# Designing a minibinder against a Cytophagales ATPase domain protein

The target is a histidine kinase/HSP90-like ATPase domain-containing protein from Cytophagales.

Target sequence: MLATIDICMANSFMYHTDFQVQAPIITYKGPITHELIAKIKGYIQRTFKKTKVHYKLLAIFIELAQNVIVYSEEQNTFIGNESVGTLIIDERDDCYLLITGNTVSNSSVETLLERCEYINSLDRDGLRKFKRDLRKKDKDQKNKRAGIGLVQMALLSGHGLQVIAERINDEFTYLGFCVKVMK

Starting binder: MLEKIKADREVSKEEMKEYLKEVGLADDIDFLFSKSYPTILIIRYKGKYYQFYAYNGKFRVKRLN

Backbone model:
Amino acid sequence: MLATIDICMANSFMYHTDFQVQAPIITYKGPITHELIAKIKGYIQRTFKKTKVHYKLLAIFIELAQNVIVYSEEQNTFIGNESVGTLIIDERDDCYLLITGNTVSNSSVETLLERCEYINSLDRDGLRKFKRDLRKKDKDQKNKRAGIGLVQMALLSGHGLQVIAERINDEFTYLGFCVKVMK
Amino acid sequence: MLEKIKADREVSKEEMKEYLKEVGLADDIDFLFSKSYPTILIIRYKGKYYQFYAYNGKFRVKRLN
């Protein structure tokens, strides 16, 4: 079985225990920048290029990383407005799990969970229609891209979005996403 | 090269670039450098887990198993 993760990573795994990370290939905790996204994108391309699903892994990774950028509150108290989060690719016998974790404001959690619940209630045709409806709304809400990204991940995965929310205090919640990609 | 890492040790920027290149990450490590937040990367490589750490211009590597 997998070796014990050291103390520096224990906090990240505590917030992801419901996903039961099993055989991580890559784990990252830190600022999620465009440069980081490009580096991990290249890593996925090289590491998974012989699998039939590497394009799904790339597309879902990009959407998950962009969600961390949009919603993470951890960086709002630091210089540079860099969002901080955790990114994991976990390998299972029949699938890959793409997992993110970040802090969010308590004021945004209920809406996000409701959006995920609605997305998970839709079949493929419903997801396509919802994506079109989101594109037709008047532009200009910062979370517009994140909403479309959630639908896109559900379409690419075919297995919905797993979301956990663990309240930290009166201001912040730890939010975990998990998206399955069948091998 | 990376298989010789056992205990936690500080490494130079050039050593870190070589290690990241060996595990299939690009040779540019500027994304691991932050003065305001420590960065942790763990990669499975040849059956082992290696932790790469960067903060405030310092780089560290260790094997977890």

All structures here are predicted, and every binding outcome is computed from them rather than measured.

## Round 1: F31D/Q51K

Binder loop residue F31 rests against the target's helical E35, L36 and K39, while strand residue Q51 has no lasting target contact. Is predicted binding preserved in the F31D/Q51K variant?

Preserved and improved, so this variant becomes the template. D31 gives up L36 but forms a salt bridge with target K39, and binder L32 joins it against that lysine. K51 stays off the interface, making the new charge pair the likelier cause, though neither substitution is tested alone.

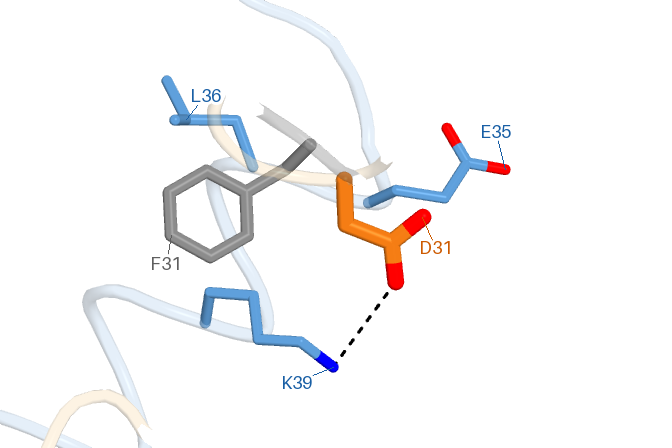
F31D beside target E35, L36 and K39, with the old side chain gray, the new one orange and target residues blue. In every panel, a dashed line is a polar contact in that particular model; a bond that most other predictions lack is treated as absent in the text.

## Round 2: L41D/L64M

L41, in the binder's first strand, lies against target I26 and Y28; L64 only grazes target I5. Is L41D/L64M predicted to bind more strongly?

No, it appears to bind far more weakly, and the template stands. No reliable binding arrangement emerges. A plausible reason is the cost of burying aspartate's charge against greasy side chains.

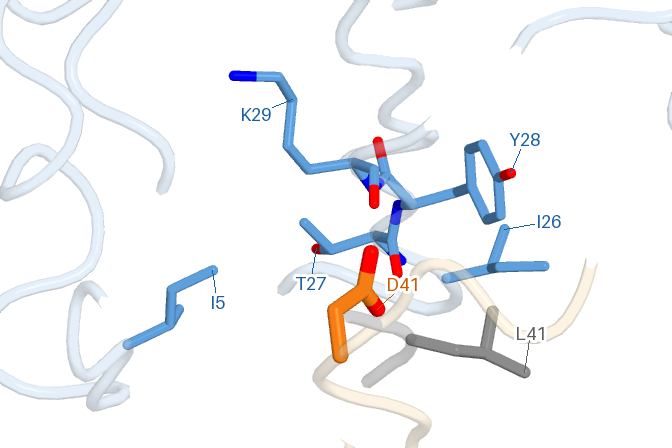
L41D laid onto the earlier design's pose, near target I26, T27 and Y28.

## Round 3: A7D/A26S

Binder A7 makes no consistent target contact, and loop residue A26 just brushes target K39 and R46. Would A7D/A26S be considered an affinity-maturing change?

Yes, it matures predicted affinity and becomes the template. S26 settles against target K39, and binder D28 regains the salt bridge it had with K39 in the starting design. D7 remains uninvolved, so a better-arranged polar loop around the lysine may explain the gain.

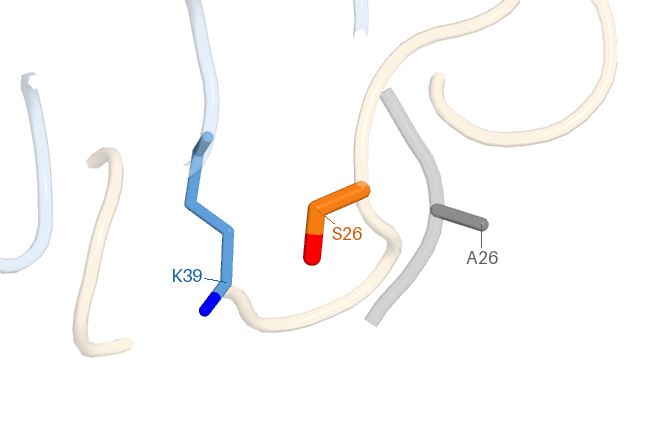
A26S beside target K39.

## Round 4: L32M/Y37N

Binder L32 touches target K39. Loop residue Y37 covers target G30, P31, N76 and V84 and hydrogen-bonds to E74. Does the L32M/Y37N variant preserve modelled binding?

No, it is sharply reduced, and both substitutions are dropped. M32 extends to target Y28 and L36, but N37 manages only contact with P31 and a hydrogen bond to E82. Binder D28 also releases K39. Asparagine is probably too small to replace the ring's broad surface.

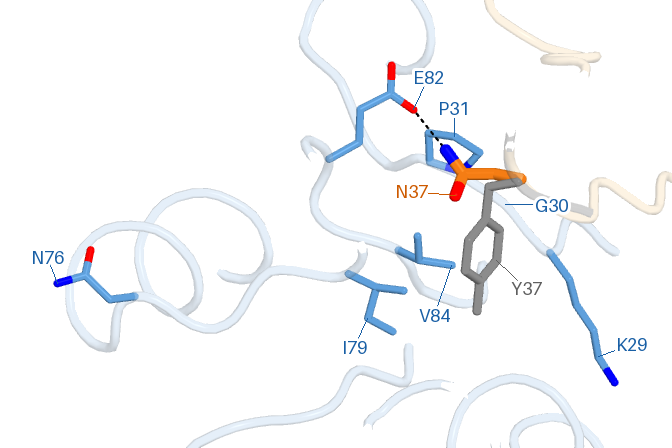
Y37N among target G30, P31, N76, E82 and V84.

## Round 5: D28N/D31Y

Both binder aspartates form salt bridges with target K39, and D31 also touches E35. Is D28N/D31Y expected to bind more strongly?

No, it appears weaker, leaving the template unchanged. N28 only skims K39, and Y31 retains just E35. Binder S26 gains a hydrogen bond to the lysine, apparently too little to replace the charge pairing.

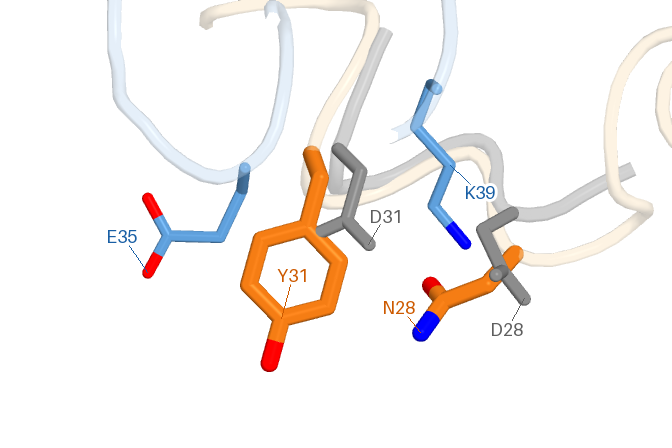
D28N and D31Y beside target E35 and K39.

## Round 6: S26A/D31R

Binder S26 and D31 both meet target K39, the latter through a salt bridge. Would S26A/D31R mature affinity?

No, it erodes predicted affinity and is set aside. R31 forms a salt bridge with target E35, but positions 26, 28 and 31 of the binder all let go of K39. This suggests that the lysine is the more valuable partner on this helix.

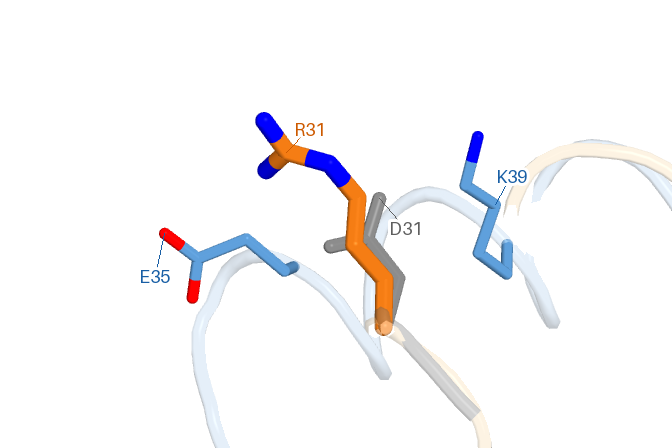
D31R beside target E35 and K39.

## Round 7: R44G/Y49F

Binder R44 pairs backbones with target I25, leans on that residue, hydrogen-bonds to the A23 backbone and forms a salt bridge with E91. Y49, on the binder's second strand, touches target P24. Does binding survive R44G/Y49F?

Predicted binding falls steeply, so the template stays. The binder repositions, with G44 disengaged and F49 against target I168 and Y174. Glycine removes the side chain and favors strands poorly, which may unfasten this end of the interface.

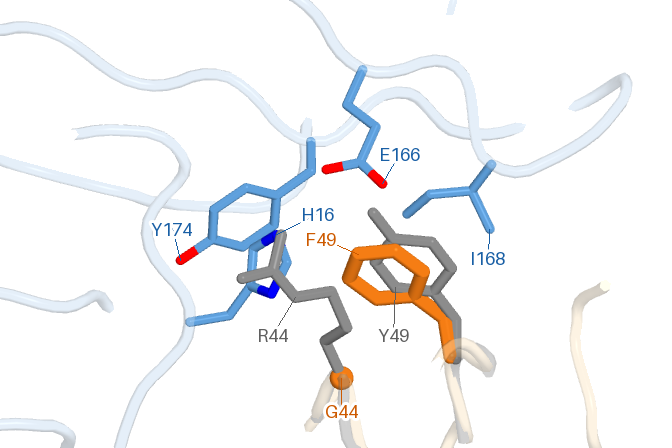
R44G and Y49F, with the old binder laid onto the new pose and target H16, E166, I168 and Y174 drawn.

## Round 8: V23L/I42L

Binder V23, in a helix, lightly touches target Y43, while I42 makes a backbone hydrogen bond with target T27. Is V23L/I42L predicted to bind more tightly?

No, it appears to bind more weakly and is not kept. Both positions retain their contacts, yet binder D28 loses target K39 and binder R44 loses its bond to A23. Leucine suits strands less than isoleucine does, but the local contacts offer no clear explanation.

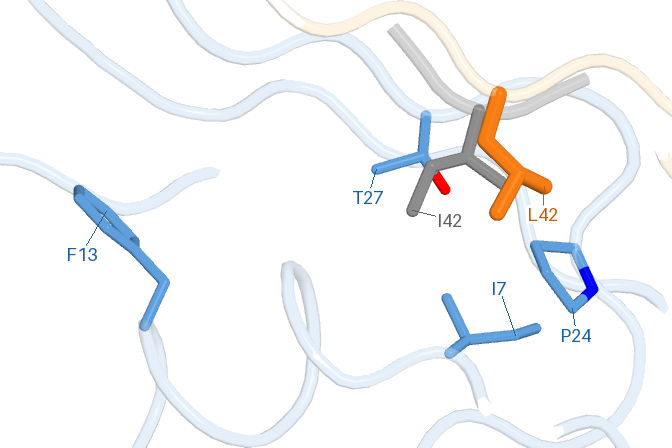
I42L near target I7, F13, P24 and T27.

## Round 9: S34F/R44N

Binder loop residue S34 sits against target P31, and R44 engages A23, I25 and E91. Would S34F/R44N count as affinity-maturing?

No, modelled affinity erodes severely, and the template is retained. F34 adds contact with target T33 and I79. N44 keeps hold of I25 but loses A23 and E91, presumably because it is short and neutral. That loss may outweigh the ring's added surface.

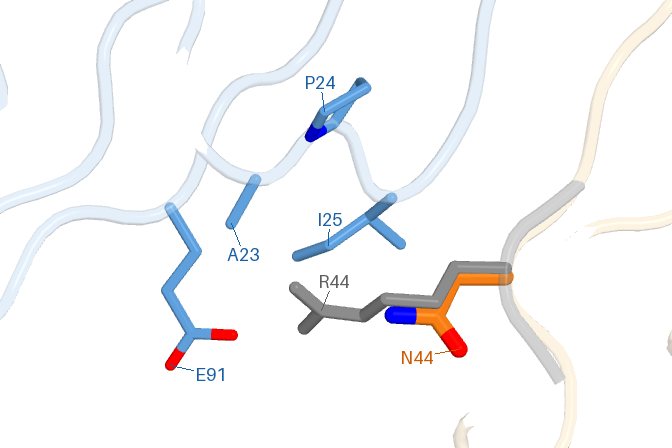
R44N beside target A23, P24, I25 and E91.

## Round 10: T39W/L41T

Binder T39, just before the first strand, touches target Y28, and L41 touches both I26 and Y28. Is binding preserved with T39W/L41T?

No, the prediction is much poorer, and neither substitution carries forward. W39 finds no partner beyond Y28, while T41 only grazes target I26, T27 and Y28. Together with round 2, this points to a need for a sizeable hydrophobic side chain at binder position 41, although tryptophan's bulk could also contribute.

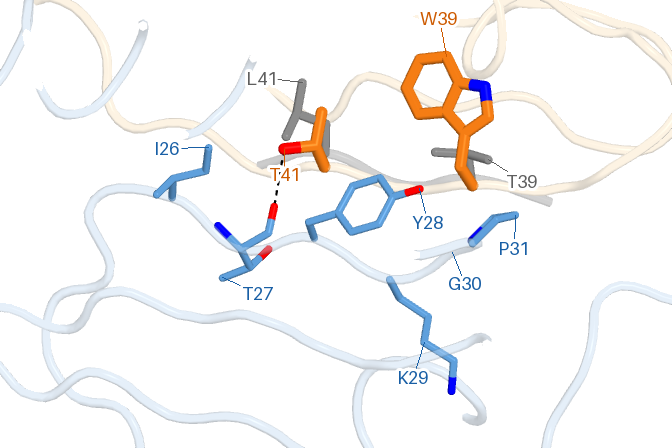
T39W and L41T along target I26 through P31.

## Round 11: L32F/Y49D

Binder L32 leans on target K39, and binder Y49 on target P24. Is the L32F/Y49D variant predicted to bind more strongly?

No, it appears weaker, so the template holds. F32 adds target L36, but D49 scarcely reaches P24, and binder R44 loses its A23 hydrogen bond and E91 salt bridge. Rings stack well on proline, and a nearby aspartate might also draw the arginine away from the target.

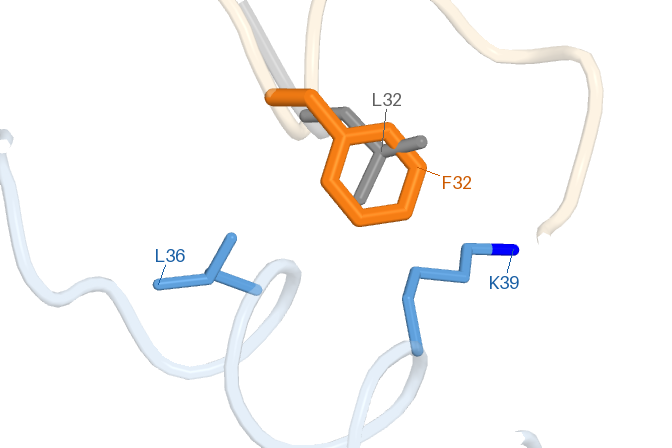
L32F beside target L36 and K39.

## Round 12: D31Y/I43M

Binder D31 touches target E35 and pairs with K39, while strand residue I43 contacts target I26. Would D31Y/I43M be an affinity-maturing change?

No, computed affinity declines, and the variant is discarded. Y31 still touches E35 and K39, and M43 reaches target Y43 as well as I26. The missing salt bridge is the likeliest cause, consistent with rounds 5 and 6.

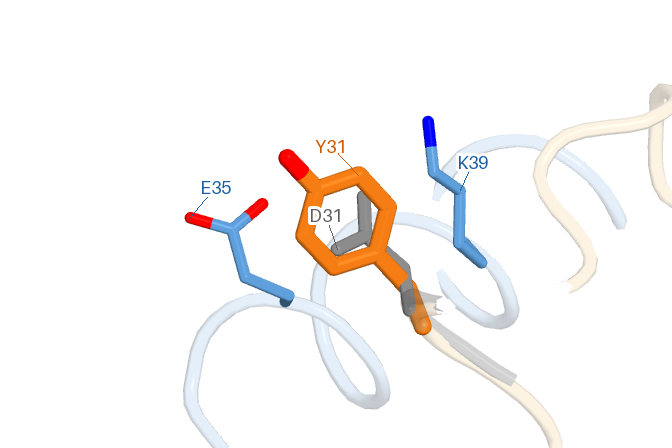
D31Y beside target E35 and K39.

## Round 13: S26N/Y37R

Binder S26 adjoins target K39, and Y37 spans G30, P31, N76 and V84 while bonding to E74. Does S26N/Y37R preserve predicted binding?

No, it is reduced, and the template remains. N26 merely brushes target R46, and binder D28 parts from K39. R37 touches target E82 and V84 but abandons tyrosine's other partners, suggesting that a flexible chain fits this patch less well than a flat ring.

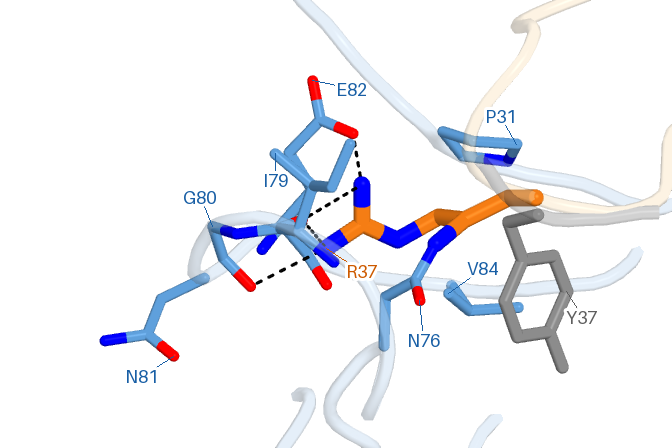
Y37R among target P31, N76, E82 and V84.

## Round 14: L25K/S34T

In the binder's loop, L25 rests against target Y43 and S34 against target P31. Is stronger binding expected from L25K/S34T?

No, it appears far weaker and is not adopted. The binder sits differently, neither new residue holds a contact, and binder S26 and D28 leave target K39. Lysine probably replaces a hydrophobic anchor poorly, especially near the target's positive K39 and R46.

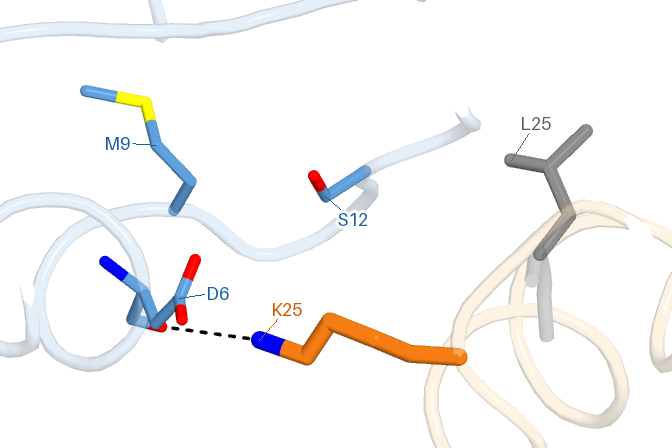
L25K, with the old binder laid onto the new pose and target D6, M9 and S12 drawn.

## Round 15: S34A/R44K

Binder S34 meets target P31, while R44 holds A23, I25 and E91. Would S34A/R44K mature affinity?

No, predicted affinity drops heavily, leaving the template in place. A34 loses P31, and K44 keeps I25 but not A23 or E91. Binder D28's salt bridge with target K39 also breaks. Charge alone seems insufficient at position 44, where arginine's forked tip offers more hydrogen bonds. However, every variant at position 34 also fares badly, so the cause remains uncertain.

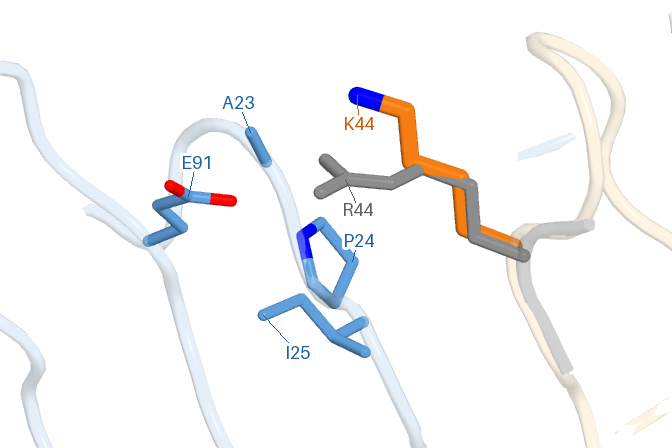
R44K beside target A23, P24, I25 and E91.

## What the predictions favor

The best design is the round 3 template, carrying A7D/A26S/F31D/Q51K. It has a confidently modelled interface and is predicted to bind better than the starting design.

Final binder: MLEKIKDDREVSKEEMKEYLKEVGLSDDIDDLFSKSYPTILIIRYKGKYYKFYAYNGKFRVKRLN

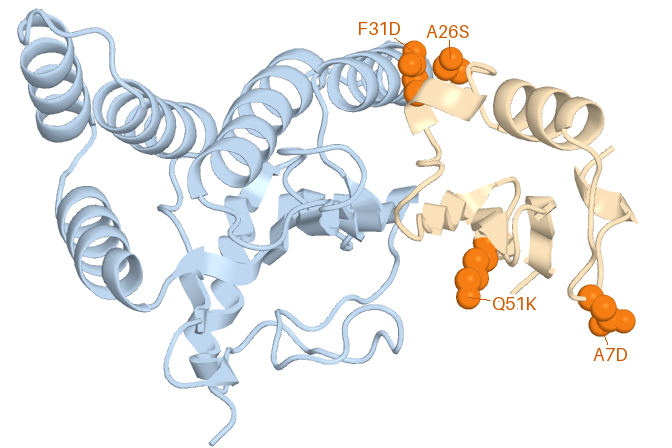
The final complex, with the target pale blue, the binder pale orange and side chains that differ from the start as orange spheres.

The predictions favor a binder strand that pairs with the target's backbone, joining binder I40, I42 and R44 to target K29, T27 and I25. Along it, binder position 41 wants a hydrophobic side chain such as leucine against target I26 and Y28. Position 44 wants arginine to reach target A23 and E91, with binder Y49 nearby covering P24.

In the preceding binder loop, the models prefer leucine at 25 against target Y43, serine at 26 and aspartates at 28 and 31 around target K39, and serine at 34 beside target P31. Tyrosine at 37 supplies both a broad surface and a hydrogen bond to target E74.

Because substitutions come in pairs, these preferences are inferences. They argue against polar replacements for binder L25 and L41, removing the rings at 37 and 49, shortening R44, or trading the salt bridges to target K39 for extra bulk.